# Nanobody mutations at a tryptophan site on an InsH transposase domain

A tryptophan, set in a helix near a phenylalanine and methionines, is the most distinctive residue of this site on the transposase InsH N-terminal domain-containing protein from Leucothrix arctica. Everything said here about structure and binding comes from computational prediction rather than measurement.

Target sequence: MVKIMQLNSNHELYQLSETVDWPYLELEMDKLFHVSDASKCRLMAGLLYLKIMTGLSSNEIASKWLECPYWRYFCGVAPTELSDGLPFAPVVLDIWEREMSGAGNDRLIFAMLKASLVKAAGTGK

Starting nanobody: QVQLQESGGGLVQAGGSLRLSCAVSGISVSSYPMYWYRQAPGKQRELVAIIAPDGLTYYADSAKGRFTISRDNTKNTVYLQMDNLKPEDTAVYYCNAQRLLRSYWGQGTQVTVSS

Backbone model:
């Protein structure tokens, strides 16, 4: 039986998770990269965002994934006390980054910022 | 329509070799990162090897030095050369084409390595 952790709402990633308009981000990601699976979209976008912002290697990302329920929560995965790890080998993140080479990383960060601004403006008007 | 068809599996003695093929239609093997996975009975599917569009390769530790991934763009086919096979290599081997979240799978080919 796997216990869901009670997260601290003051945690930076918790607050960011609540600020981002994930449905809006999914629409922007589909426009940019033709990504249509909503649940996998948040996982992919969240992990790539964290990798870009932290500068960590794919193996270090995998370690943080195990250690930090806030990272899992940010990526749309239940913040359980224990994790089975990433649902793929860490090197797949490197492949995803290579596929998004050039302006792709900038576009992901820009889509994240747009999604946050849409939600911060209230009703997305 | 996108189809991936594996072939080349079978029964082989330990120390032997097999060459798996993955014939692809509907997409180009030069445009998609191509993967080989395997799944032994009662175990989780595991990554074996990757060949990226630019030719970069990756091998899982269990495959390094024994397995080679390659492709033939004119035949639109990906290969996995498996040498010095061990009973631990017994599994169903799957070909996978995945570009970001767009993913296509073959049906798998059985490899059995007898001791």
């Amino acid at each position: 039986m796997v216990k869901i952790m009670q997260l601290n709402s003051n945690h930076e990633l918790y607050q960011l998770s609540e600020t981002v308009d994930w449905p809006y981000l999914e629409l922007e990601m589909d426009k940019l990269f033709h990504v249509s699976d909503a649940s996998k979209c948040r996982l992919m976008a969240g992990l790539l965002y964290l990798k870009i912002m932290t500068g960590l290697s794919s193996n270090e990302i995998a370690s943080k994934w195990l250690e930090c329920p806030y990272w899992r929560y940010f990526c749309g995965v239940a913040p359980t006390e224990l994790s089975d790890g990433l649902p793929f080998a860490p090197v797949v993140l490197d492949i995803w980054e290579r596929e998004m080479s050039g302006a792709g990383n900038d576009r992901l960060i820009f889509a994240m910022l747009k999604a946050s601004l849409v939600k911060a403006a209230g009703t997305g008007k | 329509q996108v189809q991936l068809q594996e072939s080349g599996g079978g029964l082989v003695q330990a120390g032997g070799s097999l060459r798996l093929s993955c014939a692809v239609s509907g997409i180009s093997v030069s445009s998609y990162p191509m993967y080989w996975y395997r799944q032994a009975p009662g175990k989780q599917r595991e990554l074996v090897a990757i060949i990226a569009p630019d030719g970069l390769t990756y091998y899982a530790d269990s495959a390094k030095g024994r397995f080679t991934i390659s492709r033939d763009n004119t035949k639109n086919t990906v290969y996995l050369q498996m040498d010095n096979l061990k009973p631990e290599d017994t599994a169903v081997y799957y070909c996978n084409a995945q570009r970001l979240l767009r993913s296509y799978w073959g049906q798998g080919t059985q490899v059995t390595v007898s001791s």

Numbering is sequential along each chain, not by an antibody scheme. At the start, the binder's CDR3 places Leu100 and Leu101 in a hydrophobic patch that includes the target's Phe33, Met44 and Trp96, while CDR1 and CDR2 meet target residues from Val91 to Glu99. A script chooses the mutations, and each mutant is made from and compared with the reference, the best design so far.

## 1. Ile50Phe/Tyr58Met

The predicted effect of Ile50Phe/Tyr58Met is that binding gets weaker. In the reference, these CDR2 residues rest on the target's Ile95 and Val91, respectively. Both replacements are hydrophobic, so shape may matter here, but the mutant has no dependable pose to inspect. The starting design stays.

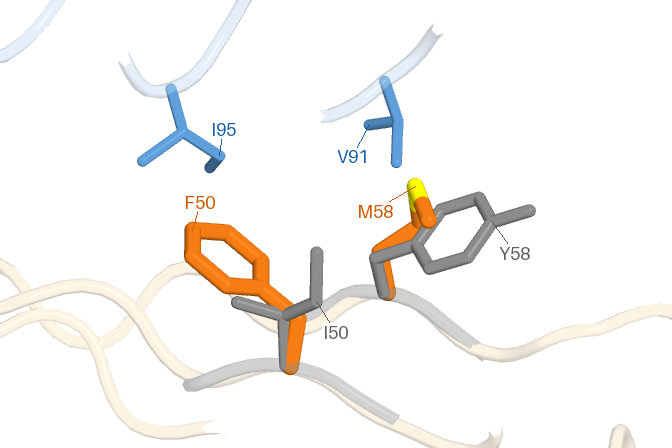
Ile50Phe/Tyr58Met laid onto the reference pose near target Val91 and Ile95, with old side chains gray, new ones orange and target residues blue. Dashes in these pictures mark polar contacts in a single prediction; the text goes by what most predictions agree on, which may be fewer bonds.

## 2. Ala52Met/Arg102Ser

The predicted effect of Ala52Met/Arg102Ser on binding, judged against the reference, is a reduction. The binder's Ala52 in CDR2 only grazes target Ile95, and its Arg102 in CDR3 hydrogen-bonds to the backbone of target His34. Methionine may crowd the helix and serine may fall short of the loop, though no reliable complex emerges to confirm either. Neither is kept.

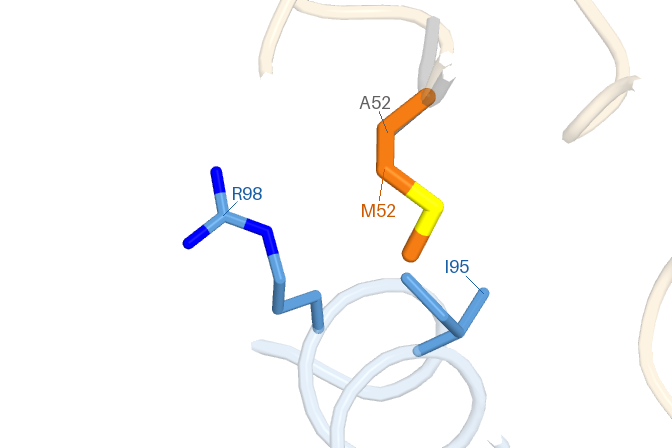
Ala52Met laid onto the reference pose near target Ile95 and Arg98.

## 3. Pro33Ser/Leu56Ala

The Pro33Ser/Leu56Ala form of the binder is predicted to grip the target more tightly. In CDR1, Pro33 lies against target Ile95 and Glu99, whereas serine offers a hydrogen bond to Glu99. In CDR2, the shorter Ala56 gives up most of leucine's contact with target Arg98. The new bond may outweigh the lost packing, although neither mutation is tested alone. This mutant becomes the reference.

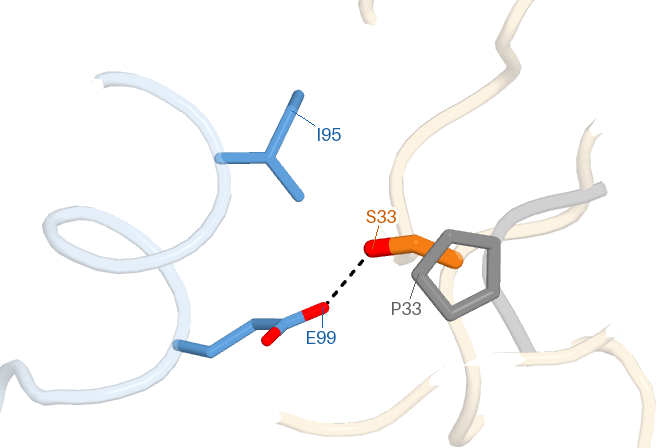
Pro33Ser beside target Ile95 and Glu99.

## 4. Ile50Trp/Leu100Ile

Given Ile50Trp/Leu100Ile, the model would expect greatly diminished binding. The binder's Ile50 sits on target Ile95, and its Leu100 nestles among target Phe33, Met44, Trp96, Glu99 and Met100. Tryptophan's bulk or isoleucine's branch near the backbone could spoil these fits, but the mutant cannot be placed with confidence. The reference stands.

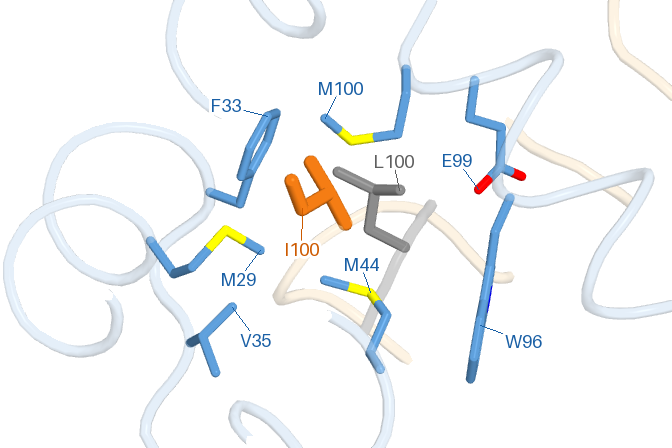
Leu100Ile laid onto the reference pose among target Phe33, Met44, Trp96 and Met100.

## 5. Ala56Tyr/Leu100Phe

Once Ala56Tyr/Leu100Phe is made, the binder is expected to grip the target more tightly than the reference does. Tyr56 reaches target Ile95 and Arg98, which alanine scarcely meets. Phe100 retains leucine's neighbours and its backbone hydrogen bond to target Glu99, and adds one to Trp96.

Elsewhere, binder Pro53 gains contact with target Glu99, while binder Tyr58 leaves target Ile95 and binder Leu101 leaves target Cys41. The rings plausibly cover these surfaces more fully, though their contributions cannot be separated. Both are carried forward.

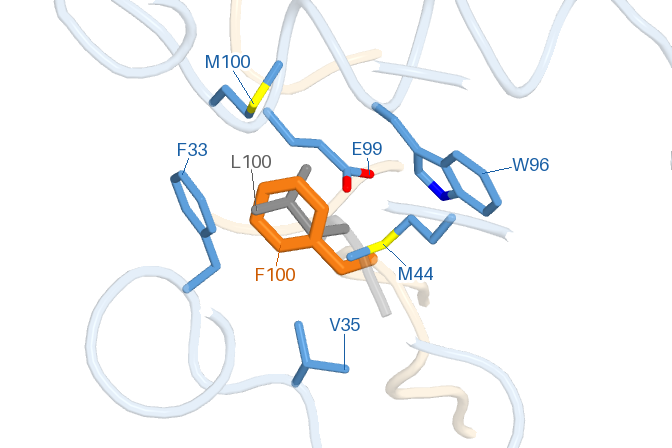
Leu100Phe among target Phe33, Met44, Trp96, Glu99 and Met100.

## 6. Tyr56Asp/Phe100His

Tyr56Asp/Phe100His is predicted to make binding much weaker. Aspartate removes the ring lying on target Ile95 and Arg98, and histidine brings polar nitrogens to the pocket by target Phe33 and Met44. Lost hydrophobic contact is a reasonable guess, with no trustworthy pose to check it against. The reference is unchanged.

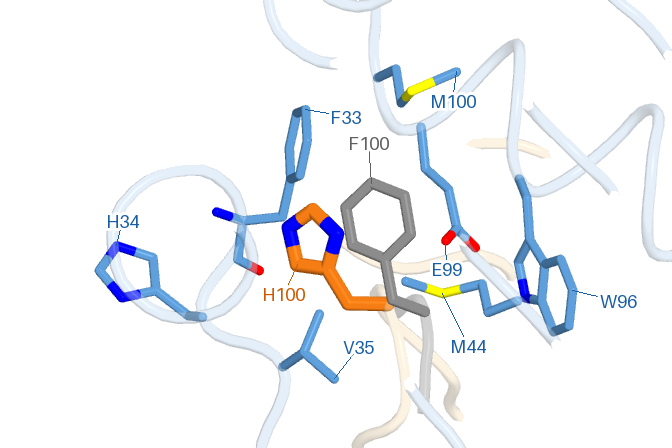
Phe100His laid onto the reference pose among target Phe33, Met44, Trp96 and Met100.

## 7. Asp54Asn/Leu101Ile

Judged against the reference, Asp54Asn/Leu101Ile brings a large reduction in predicted binding. Originally, CDR2's Asp54 forms a salt bridge with target Arg98, and Leu101 touches target Val35, Asp37, Lys40, Met44 and Trp96. The mutant docks differently, with Asn54 hydrogen-bonding to target Glu97 and the backbone of target Ile52, and Ile101 on target Gln15 and Leu16. Losing either the charge or leucine's shape may undermine the original pose. Both mutations are dropped.

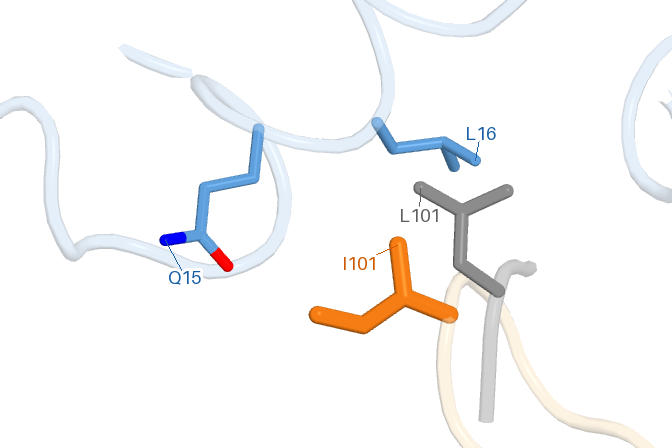
Leu101Ile near target Gln15 and Leu16, with the old binder laid onto the new pose.

## 8. Tyr56Lys/Arg102Gly

The Tyr56Lys/Arg102Gly form grips the target far less tightly in the prediction. Lysine would replace tyrosine's packing with a positive charge beside target Arg98. Glycine could loosen CDR3, although Arg102 now only brushes target His34 and Ser36. With no convincing complex, both ideas remain conjecture, and the reference stays.

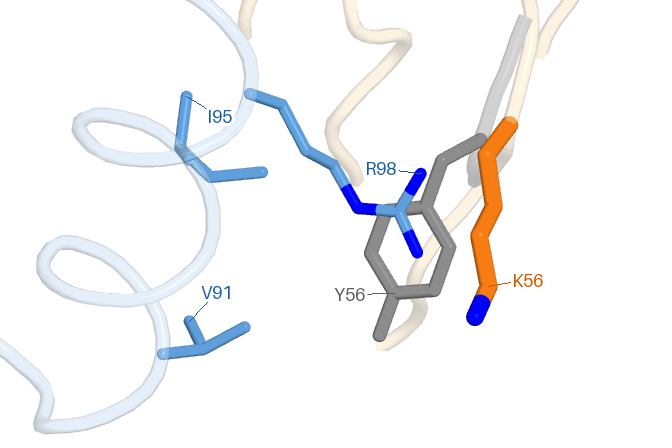
Tyr56Lys laid onto the reference pose near target Val91, Ile95 and Arg98.

## 9. Ile50Thr/Phe100Ala

With Ile50Thr/Phe100Ala, the model expects sharply diminished binding. Thr50 loses isoleucine's hold on target Ile95. Ala100 keeps the backbone hydrogen bonds and still touches target Phe33 and Met44, but no longer packs against Trp96, Glu99 or Met100. Binder Leu101 also leaves target Asp37. Backbone bonding apparently cannot make up for the missing hydrophobic bulk, and the mutant is discarded.

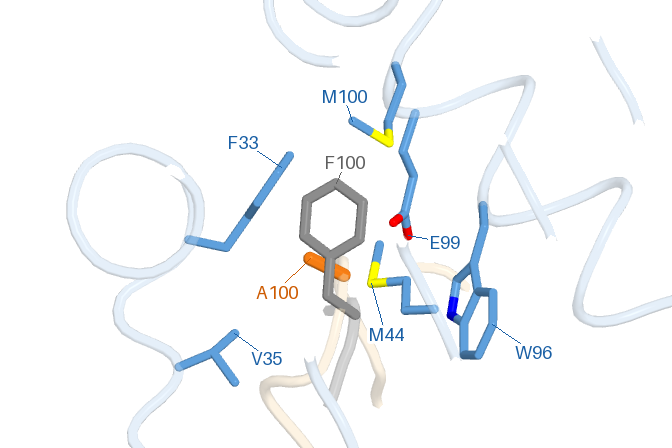
Phe100Ala among target Phe33, Met44, Trp96, Glu99 and Met100.

## 10. Ser33Pro/Tyr56Gly

Once Ser33Pro/Tyr56Gly is made, the binder is predicted to grip far more loosely than the reference does. Proline cannot supply serine's hydrogen bond to target Glu99, and glycine leaves no side chain against target Ile95 and Arg98. The mutant finds no secure pose, so the cause is unresolved. Neither mutation is retained.

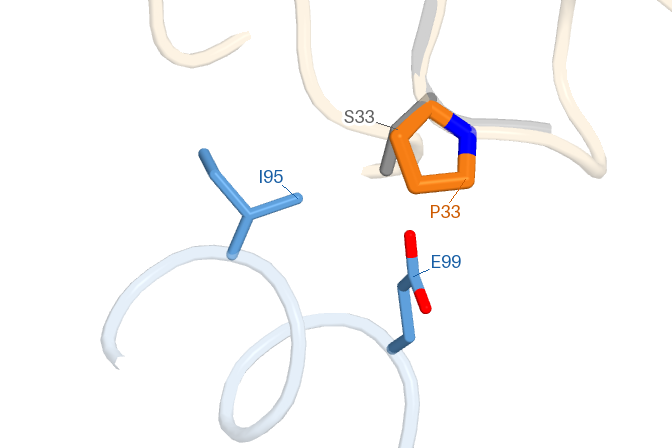
Ser33Pro laid onto the reference pose beside target Ile95 and Glu99.

## 11. Phe100Ile/Arg102Ala

The expected effect of Phe100Ile/Arg102Ala is that binding gets much weaker. Ile100 keeps most of phenylalanine's neighbours but loses both the packing and the backbone bond with target Trp96. Ala102 merely skims target Ser36, and binder Pro53 and Leu101 lose target Glu99 and Asp37, respectively. As in mutant 4, isoleucine may be the wrong shape for this pocket. The reference holds.

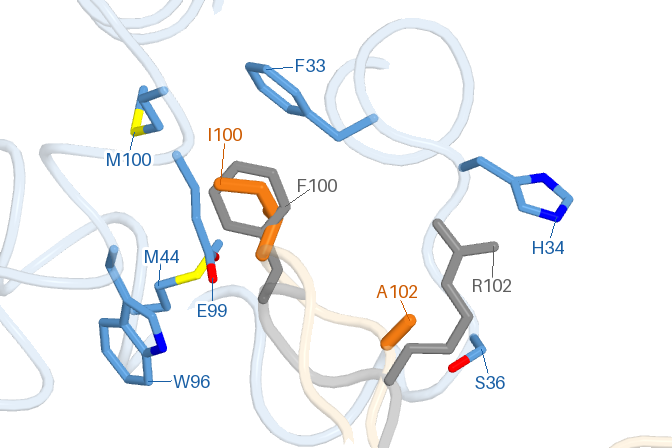
Phe100Ile/Arg102Ala near target Phe33, His34, Ser36, Met44 and Trp96.

## 12. Phe100Ser/Arg102Tyr

The computed effect of Phe100Ser/Arg102Tyr, relative to the reference, is a steep reduction in binding. Ser100 touches target Phe33 and bonds to its backbone, but abandons Met44, Trp96 and Met100. Tyr102 packs on target His34 and bonds to its backbone, and framework Leu47 meets target Ala89. Meanwhile, binder Ser33 and Pro53 lose target Glu99, and binder Leu101 loses target Asp37. The new contacts seem a poor trade for a filled pocket, and the mutant is set aside.

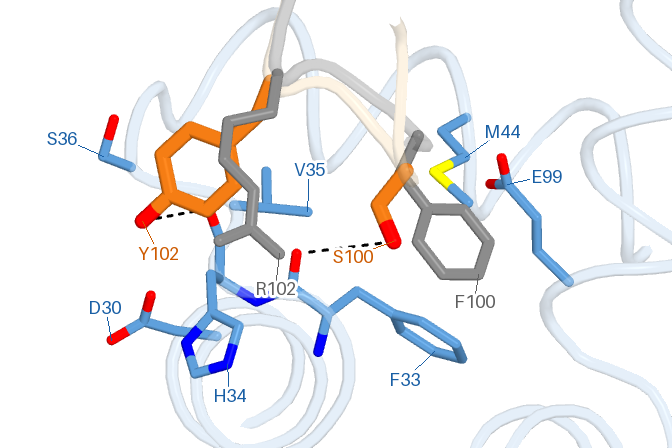
Phe100Ser/Arg102Tyr near target Phe33, His34, Met44 and Glu99.

## 13. Tyr58Arg/Phe100Leu

The Tyr58Arg/Phe100Leu form is expected to grip much less tightly. Arg58 preserves tyrosine's contact with target Val91 and adds a salt bridge to target Asp94. Leu100 keeps the backbone bonds and picks up target Val35, but stops packing on Glu99 and Met100. Leucine serves in earlier references, so these modest changes do not readily explain so large a drop. The reference remains.

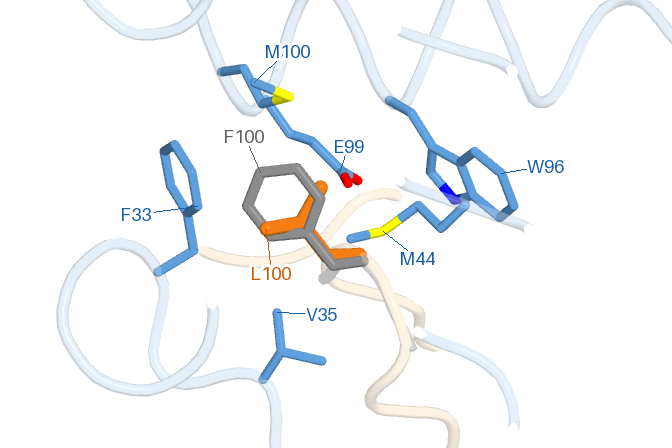
Phe100Leu among target Phe33, Val35, Met44, Trp96 and Met100.

## 14. Ser33Tyr/Leu101Phe

Given Ser33Tyr/Leu101Phe, the model would expect binding to fall considerably. One ring replaces the small serine bonded to target Glu99, and the other replaces the leucine fitted between target Val35, Lys40 and Met44. Either may be too bulky, though the predicted placement is too uncertain to tell. Neither goes forward.

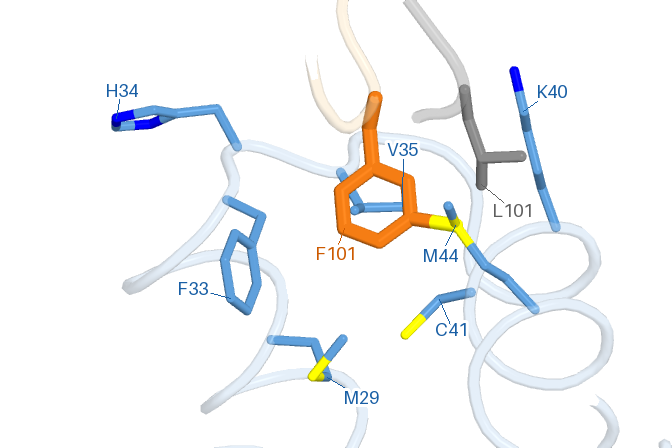
Leu101Phe laid onto the reference pose near target Val35, Lys40, Cys41 and Met44.

## 15. Asp54Tyr/Tyr56Trp

After Asp54Tyr/Tyr56Trp, the binder is predicted to hold the target much more loosely than the reference does. Tyr54 cannot form aspartate's salt bridge with target Arg98, and Trp56 enlarges the ring on target Ile95 and Arg98. Lost charge pairing and crowding are both plausible, but no credible pose results. The reference is retained.

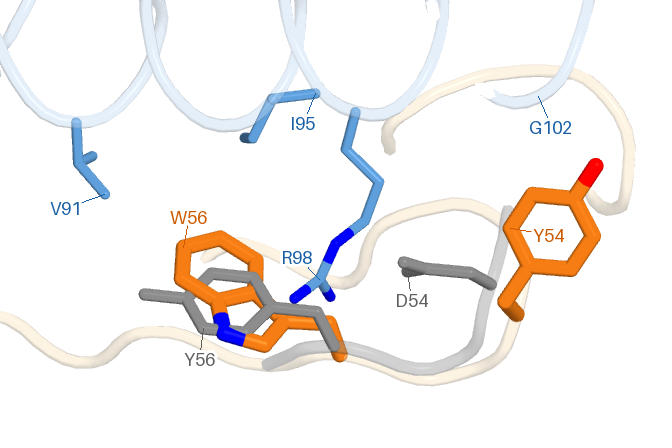
Asp54Tyr/Tyr56Trp near target Val91, Ile95 and Arg98.

## 16. Ser33Pro/Thr57Ile

The predicted effect of Ser33Pro/Thr57Ile is that binding gets stronger. Pro33 trades serine's hydrogen bond for packing on target Ile95 and Glu99. Position 57 in CDR2 makes no lasting target contact as either residue, so any effect is presumably indirect. Binder Leu47 and Ile50 gain target Ala89 and Val91, respectively, while binder Pro53 and Leu101 lose target Glu99 and Asp37.

Proline's return suggests that Tyr56Gly is the main liability in mutant 10, unless Ile57 compensates here. This mutant becomes the reference.

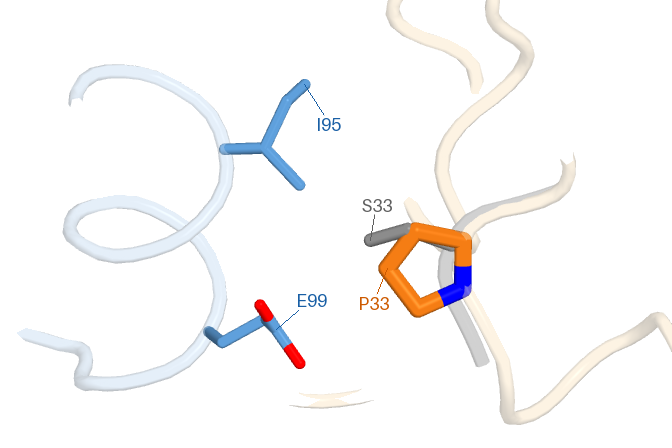
Ser33Pro beside target Ile95 and Glu99.

## 17. Asp54Gly/Phe100Leu

Against the new reference, Asp54Gly/Phe100Leu greatly reduces predicted binding. Glycine removes the salt bridge to target Arg98, and leucine replaces the ring among target Phe33, Met44 and Met100. No dependable pose remains. Each position also changes in other unfavorable mutants, so either could be responsible. The reference stays.

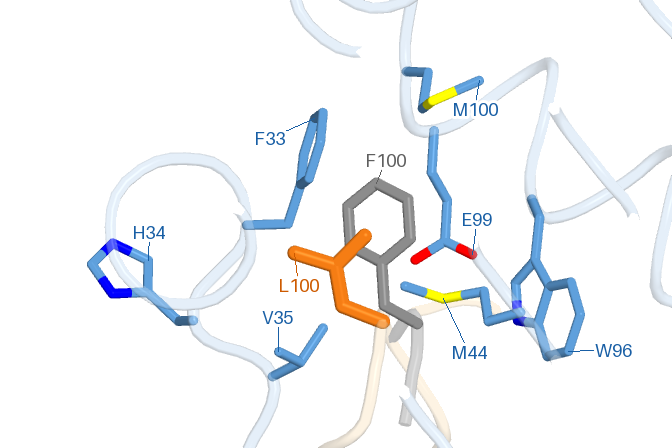
Phe100Leu laid onto the reference pose among target Phe33, Met44, Trp96 and Met100.

## The best design and what the target favors

Mutant 16 is the best overall and differs from the start by Leu56Tyr/Thr57Ile/Leu100Phe. Its predicted binding is far better than the starting design's, and its interface is modelled with moderate confidence.

Final sequence: QVQLQESGGGLVQAGGSLRLSCAVSGISVSSYPMYWYRQAPGKQRELVAIIAPDGYIYYADSAKGRFTISRDNTKNTVYLQMDNLKPEDTAVYYCNAQRFLRSYWGQGTQVTVSS

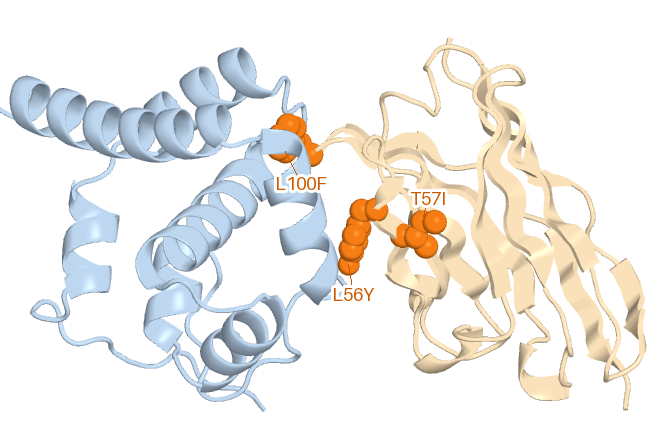
The final complex, with the target pale blue, the binder pale orange and side chains that differ from the start as orange spheres.

The predictions favor a hydrophobic CDR3 anchor. Binder Phe100 packs among target Phe33, Met44, Glu99 and Met100, with backbone bonds to Trp96 and Glu99, while binder Leu101 covers target Val35, Lys40, Cys41, Met44 and Trp96. Binder Arg102 bonds to the backbone of target His34.

Along the target helix, they favor the binder's acidic Asp54 opposite Arg98, its Tyr56 across Ile95 and Arg98, its aliphatic Ile50 on Val91 and Ile95, and its Tyr58 on Val91. A compact proline or serine suits binder position 33, facing target Glu99.

They disfavor small, polar or beta-branched residues at binder position 100, loss of the charge at 54, charge or glycine at 56, and larger rings at 33, 50 or 101. Because every mutant carries paired mutations, these preferences are inferences, firmest where a position is varied repeatedly.